Client: What is the target?

Consultant: A CHRD domain-containing protein from Betaproteobacteria, possibly just one domain of it.

Client: Here is its sequence: MKTTAVLSAALLALAGCATVQDKMPDWMPGSGAIKVSLTGAEEVPPVNTQASGSGSFRVGSDGTISGSVTTKGVQGTMAHIHQGAKGANGPVIVPLAQSGDTYSVPAGRKLTEAQMQALKAGNLYVNVHSDRYKGGEVRAQLTP

And the starting binder, a nanobody: EVQLVESGGGLVQAGGSLRLSCVASGIISSDALLAWYRQPPGNERDWVATILGGFTEYADSVKGRFTVSRDNAKNTLYLQMNSLEPEDTATYYCWDQDRRIWGQGTLVTVSS

Modelled complex:
Amino acid sequence: MKTTAVLSAALLALAGCATVQDKMPDWMPGSGAIKVSLTGAEEVPPVNTQASGSGSFRVGSDGTISGSVTTKGVQGTMAHIHQGAKGANGPVIVPLAQSGDTYSVPAGRKLTEAQMQALKAGNLYVNVHSDRYKGGEVRAQLTP
Amino acid sequence: EVQLVESGGGLVQAGGSLRLSCVASGIISSDALLAWYRQPPGNERDWVATILGGFTEYADSVKGRFTVSRDNAKNTLYLQMNSLEPEDTATYYCWDQDRRIWGQGTLVTVSS
């Protein structure tokens, strides 16, 4: 008898099923998951802060972007994805919507082809701004 | 179809000021991501300034000298340029990120 199909199903079902995670590797096909760890040291100029952030983003082949970051110790006022190389500042390209300490990409946002190429080159970054550090308090490059 | 039209460029002496305008032919959302870029002769188009809601940001080379603003009632984006230097000579373009459209550009020439 074949296993558990369910596997899938449960999957299927799954909807439901809280289930069959056992077959899905962490890596997901199309692994667009880009993990970030935001620190003050990555800001330009560097910020001496105990604050931090973490999160992840996904970018589809059509440029659709989703994801979020959550911060600790930032009195955040806004957050954005910018185009800029490590060590440089650059223009905002995606505003993030704030809910408490979490900053999420609004539905329907897409990167241009040039911005997708910047992503592949490591030339996009996310940061969180505060009243104390209006240019940004914590930052991370998006490295796919 | 929305179009962006820049104006206000011209010839100015170093140390002078100019105000550029970018008028949209249709309504631009108050939360649209709008920007100014410039293309110096023989060079690539460089970012100058961005405005998004109440947030503004500037390239390091223009910080303190240039101010971006908008008048939503007039569908107009502005760039106030003070303390102009010969290195500011370029064609200036406005950009709407959401619509992915450029204006036609306006030439600014700064003489020494």
């Amino acid at each position: 008898m074949k296993t558990t199909a369910v596997l899938s199903a449960a999957l299927l079902a799954l909807a439901g099923c809280a289930t069959v995670q056992d077959k899905m590797p962490d890596w997901m096909p199309g692994s667009g998951a880009i993990k970030v760890s935001l620190t003050g040291a990555e800001e330009v100029p560097p910020v001496n802060t105990q604050a931090s952030g973490s999160g992840s983003f996904r970018v589809g082949s059509d440029g659709t972007i989703s994801g979020s970051v959550t911060t600790k110790g930032v009195q955040g006022t806004m957050a954005h994805i910018h185009q800029g190389a490590k060590g440089a500042n650059g223009p905002v390209i995606v505003p993030l919507a704030q809910s408490g300490d979490t900053y999420s990409v609004p539905a329907g946002r897409k990167l241009t082809e040039a911005q997708m190429q910047a992503l592949k080159a490591g030339n996009l970054y996310v940061n969180v701004h505060s009243d104390r550090y209006k240019g940004g308090e914590v930052r991370a490059q998006l490295t796919p | 179809e929305v179009q962006l039209v820049e104006s206000g460029g011209g010839l100015v002496q170093a140390g002078g000021s100019l105000r550029l305008s970018c008028v949209a032919s249709g309504i631009i959302s108050s939360d649209a991501l709008l920007a100014w870029y410039r293309q110096p002769p023989g060079n690539e188009r460089d970012w100058v300034a961005t405005i998004l809601g109440g947030f503004t940001e500037y390239a390091d080379s223009v910080k303190g000298r240039f101010t971006v603003s908008r008048d939503n009632a007039k569908n107009t984006l502005y760039l106030q340029m003070n303390s102009l230097e010969p290195e500011d000579t370029a064609t200036y373009y406005c950009w709407d990120q959401d619509r992915r459209i450029w204006g036609q550009g306006t030439l600014v020439t700064v003489s020494s």

Where is the site?

Consultant: It spans the target's strand residues M78, H80, H82, I93, P95 and H129, and loop residues N89 to V92, R109, K134 and G135. Numbering is sequential along each chain, not an antibody scheme. All structures and binding outcomes here are predictions, with no measurements behind them. Each mutant is built on and compared with the reference, the best design so far.

Client: What does L52->I + R99->N do to the binder?

Consultant: The ranking is essentially unchanged, so the reference stays. In CDR2, isoleucine rests against target P95 as leucine does. In CDR3, neither residue at 99 keeps a steady hold on the target.

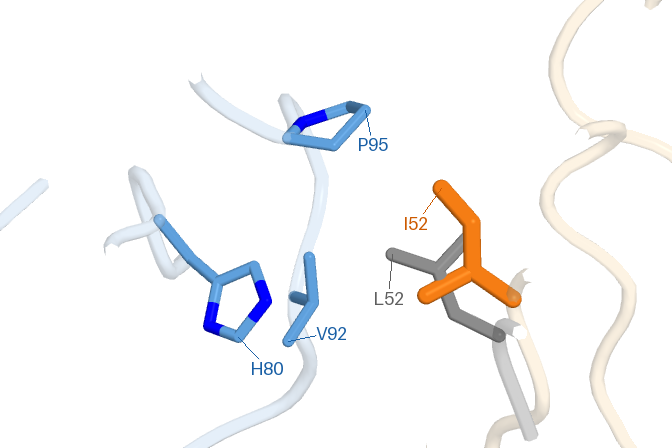
Binder edit L52->I near target H80, V92 and P95, with the old side chain gray, the new orange and target residues blue. Dashes in these pictures mark polar contacts in a single prediction; some don't hold up in repeat predictions, and the text doesn't count them.

Client: And F55->L?

Consultant: It ranks worse. The binder's F55, in CDR2, lies against target M78, H80, V92 and H129, whereas the leucine mutant has no reliable pose. This patch probably needs a broad aromatic ring.

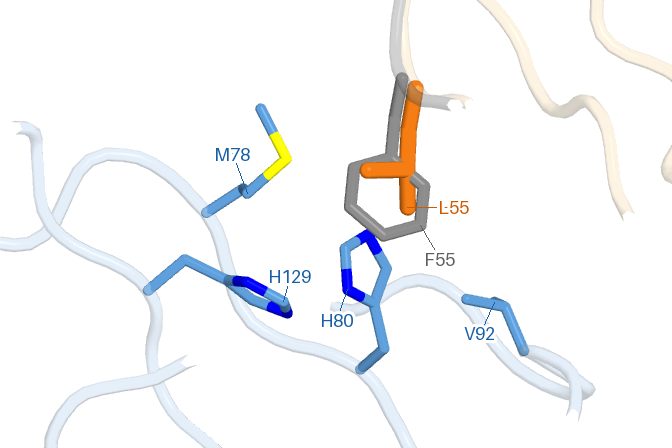
Binder edit F55->L near target M78, H80, V92 and H129.

Client: How about L33->R + R100->I?

Consultant: The calculation disfavors it. In the reference, CDR1's L33 touches target V92 and I93, and CDR3's R100 touches target T112. The mutant's placement is uncertain. A charge against hydrophobic side chains may be costly, but either edit could be responsible.

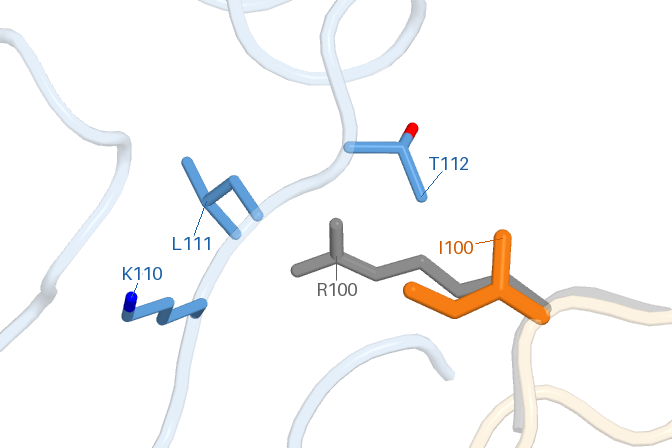
Binder edit R100->I, overlaid on the reference pose, near target K110, L111 and T112.

Client: L33->K + R100->Q?

Consultant: Computed binding goes down, and no dependable pose shows what replaces those same contacts. Lysine also brings a charge toward target V92 and I93, though its effect cannot be separated from the glutamine's.

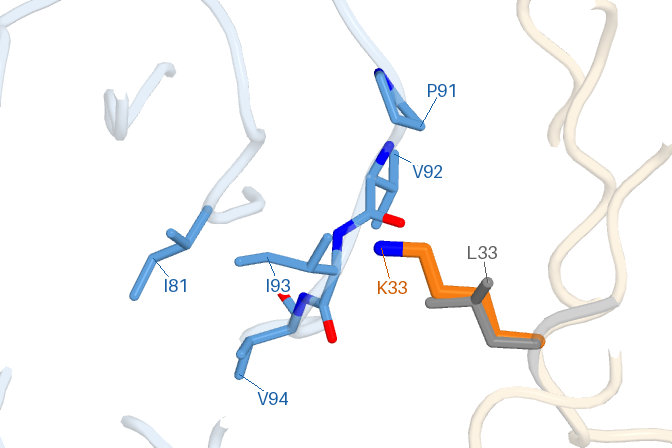
Binder edit L33->K, overlaid on the reference pose, near target I81 and P91 to V94.

Client: What about L33->R + L52->S?

Consultant: A predicted loss. Both leucines, which cover target V92, I93 and P95, become polar, and the binder's position is unresolved. The mutants with a positive charge at 33 all rank worse, which suggests a nonpolar preference, although each has another edit.

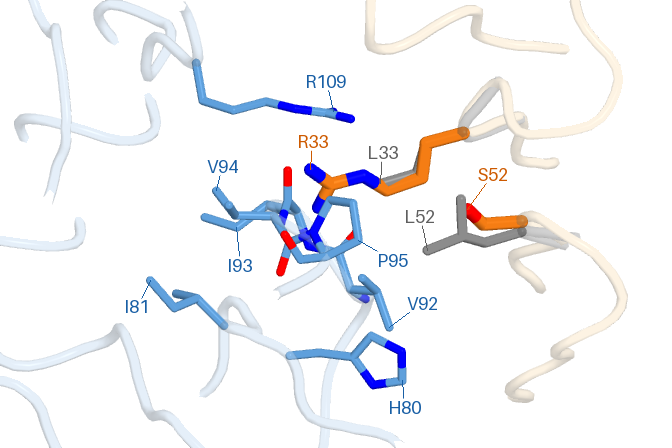
Binder edits L33->R + L52->S, overlaid on the reference pose, near target H80, I81, V92 to P95 and R109.

Client: L52->H + R100->K?

Consultant: This ranks better and becomes the reference. Binder H52 keeps the contact with target P95 and adds a hydrogen bond to target H80, which leucine's side chain cannot make. K100 touches target T112 as arginine does, and binder L33 now reaches P95 too. The hydrogen bond is a plausible cause, but neither edit is isolated.

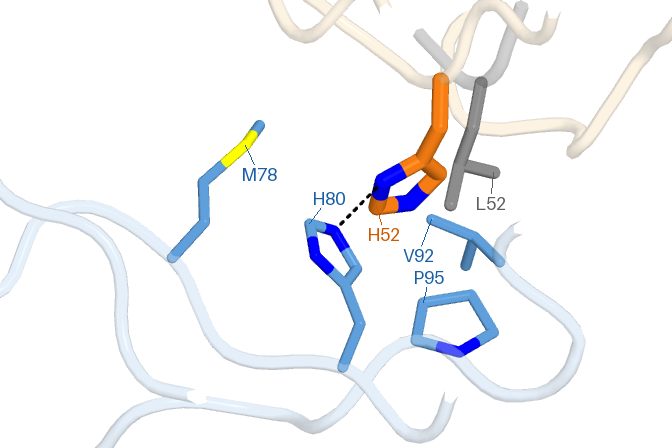
Binder edit L52->H near target M78, H80, V92 and P95.

Client: What happens with L33->I?

Consultant: Computed binding goes up sharply, so the edit carries forward. Isoleucine keeps target V92 and P95 but lets go of I93, while binder F55 gains target H82. Branching nearer the backbone may seat the binder better, though the contacts alone hardly explain so large a gain.

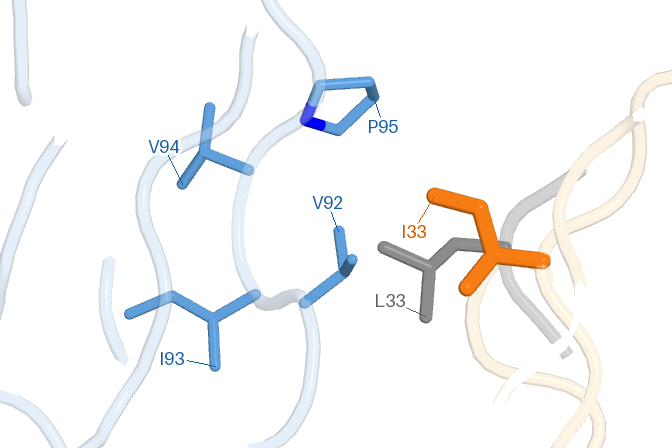
Binder edit L33->I near target V92, I93, V94 and P95.

Client: H52->I + Q97->D?

Consultant: It ranks far worse. In the reference, H52 hydrogen-bonds to target H80, while CDR3's Q97 lies against target I93 and hydrogen-bonds to the backbone of V92 and I93. The mutant has no trustworthy pose. Isoleucine cannot supply H52's bond, and aspartate is shorter than glutamine and charged, so both may contribute.

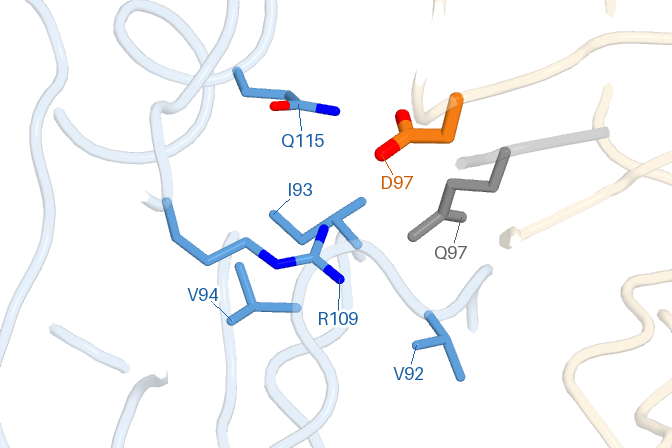
Binder edit Q97->D near target V92, I93, V94, R109 and Q115.

Client: And T50->M + Q97->H?

Consultant: The calculation strongly disfavors it. The reference's T50, in CDR2, sits against target V92, which Q97 also contacts. Methionine might crowd that spot, and histidine might miss the backbone bonds, but the pose is too uncertain to tell.

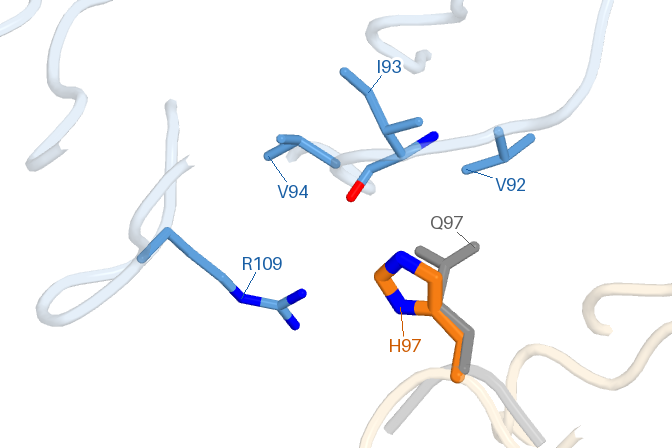
Binder edit Q97->H near target V92, I93, V94 and R109.

Client: What does T50->P do?

Consultant: It brings a large predicted loss. Proline keeps target V92 and adds P91, and binder I33 picks up target I93 and V94, so lost contacts are not the explanation. Proline lacks a backbone NH and threonine's hydroxyl, and may distort the binder's own strand.

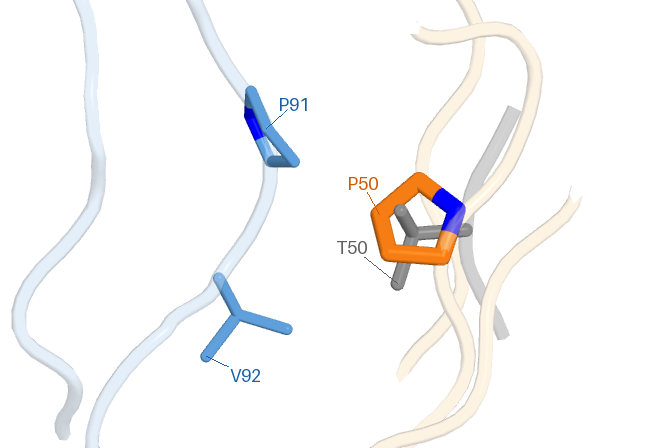
Binder edit T50->P near target P91 and V92.

Client: T50->I + Q97->G?

Consultant: Computed binding falls steeply, with no convincing placement. Isoleucine adds bulk and removes a hydroxyl beside target V92, while glycine deletes the side chain that grips the backbone there. Either could matter, and the reference stands.

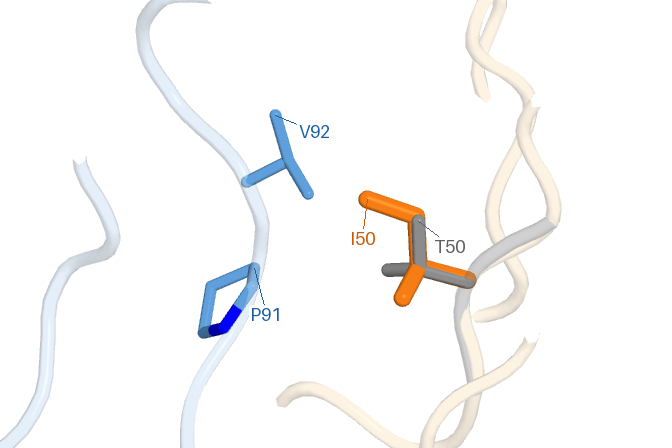
Binder edit T50->I, overlaid on the reference pose, near target P91 and V92.

Client: How does F55->Y + Q97->L fare?

Consultant: It is strongly favored by the calculation and becomes the reference. Binder Y55 keeps target M78, H80, H82 and H129, and trades V92 for G135. L97 gives up glutamine's backbone bonds and nestles against target V92, I93 and P95. Tyrosine's longer reach and leucine's match to a nonpolar surface may both help, but their shares are unknown.

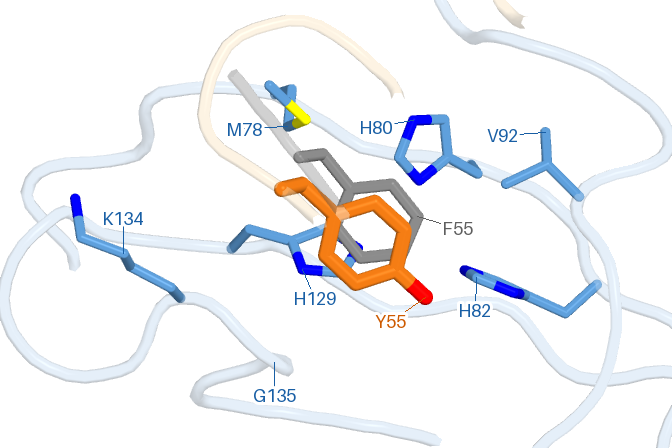
Binder edit F55->Y near target M78, H80, H82, V92, H129, K134 and G135.

Client: E57->L + L97->S?

Consultant: That ranks much worse. CDR2's E57 rests on target N89, whereas L57 only grazes H82, G90 and V92. S97 just brushes target V92 and I93, without leucine's P95 contact, and binder Y55 loses G135. Binder T50 gains target V92, and K100 gains T112 and a hydrogen bond to K110's backbone, but these apparently cannot offset the looser fit.

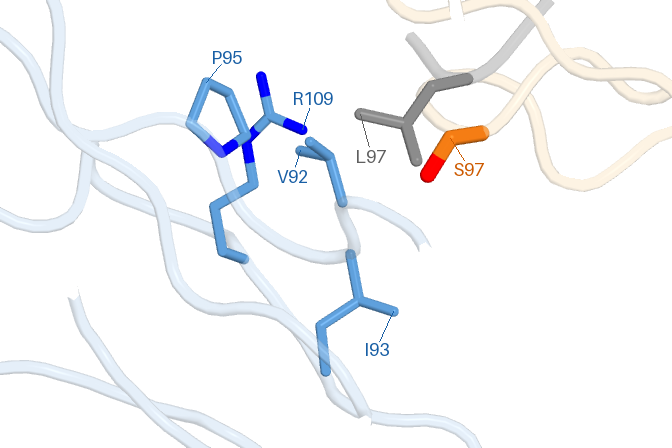
Binder edit L97->S near target V92, I93, P95 and R109.

Client: What about H52->S + L97->F?

Consultant: The calculation disfavors the pair. Binder H52 touches target M78 and hydrogen-bonds to H80, while serine scarcely reaches M78 and makes no such bond. F97 keeps target I93 and P95 but loses V92, and the salt bridge from binder D98 to target R109 disappears. Serine may be too short, or the ring may displace CDR3.

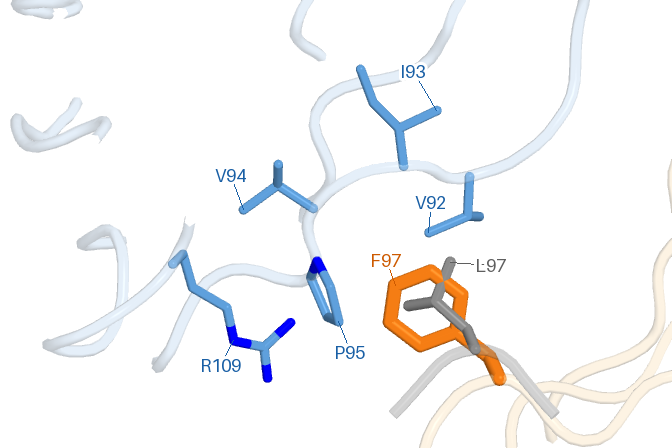
Binder edit L97->F near target V92, I93, V94, P95 and R109.

Client: And Y55->L + L97->Q?

Consultant: A large predicted loss. L55 retains target M78 and H129 but loses H80, H82 and G135. Q97 touches target I93 and bonds to its backbone, without leucine's hold on V92 and P95. Binder E57 also leaves target N89. This fits the earlier F55->L result, though the glutamine may share responsibility.

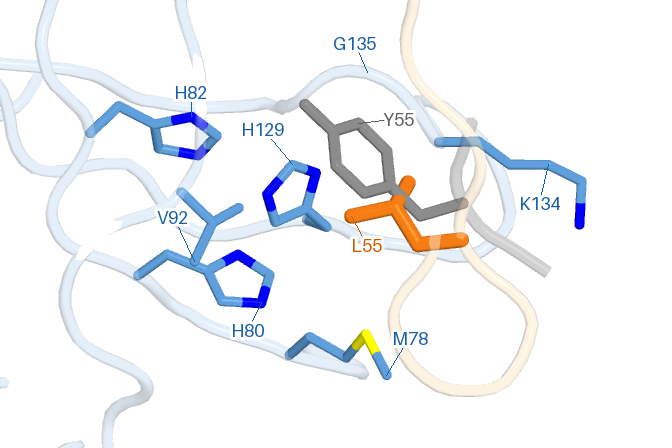
Binder edit Y55->L near target M78, H80, H82, V92, H129, K134 and G135.

Client: Which design ranks best overall?

Consultant: The one carrying L33->I + L52->H + F55->Y + Q97->L + R100->K. It ranks far better than the start, with a confidently predicted interface.

Its sequence is: EVQLVESGGGLVQAGGSLRLSCVASGIISSDAILAWYRQPPGNERDWVATIHGGYTEYADSVKGRFTVSRDNAKNTLYLQMNSLEPEDTATYYCWDLDRKIWGQGTLVTVSS

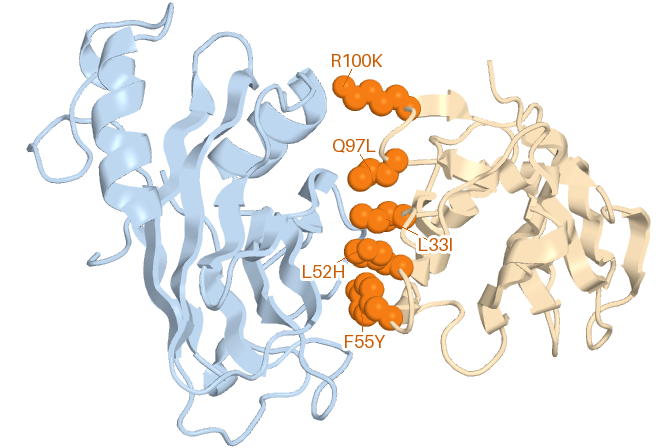
The final complex, with the target pale blue, the binder pale orange and side chains that differ from the start as orange spheres.

Client: What does this target want from a binder?

Consultant: The predictions favor branched nonpolar side chains, I33 and L97, over the target's stretch from V92 to P95. They favor an aromatic ring at binder 55 against target M78, H80, H82 and H129, with histidine at 52 hydrogen-bonding to H80. Of the retained edits, only L33->I is supported on its own.

Around that core, the favored design keeps framework W47 on target G90 and P91, E57 on target N89 and D98 paired with target R109, though none is tested alone. It also keeps threonine at 50.

The clearest things to avoid are leucine at 55 and proline at 50. On evidence from paired edits only, the predictions also disfavor a positive charge at 33, serine at 52, and a tiny or acidic residue at 97.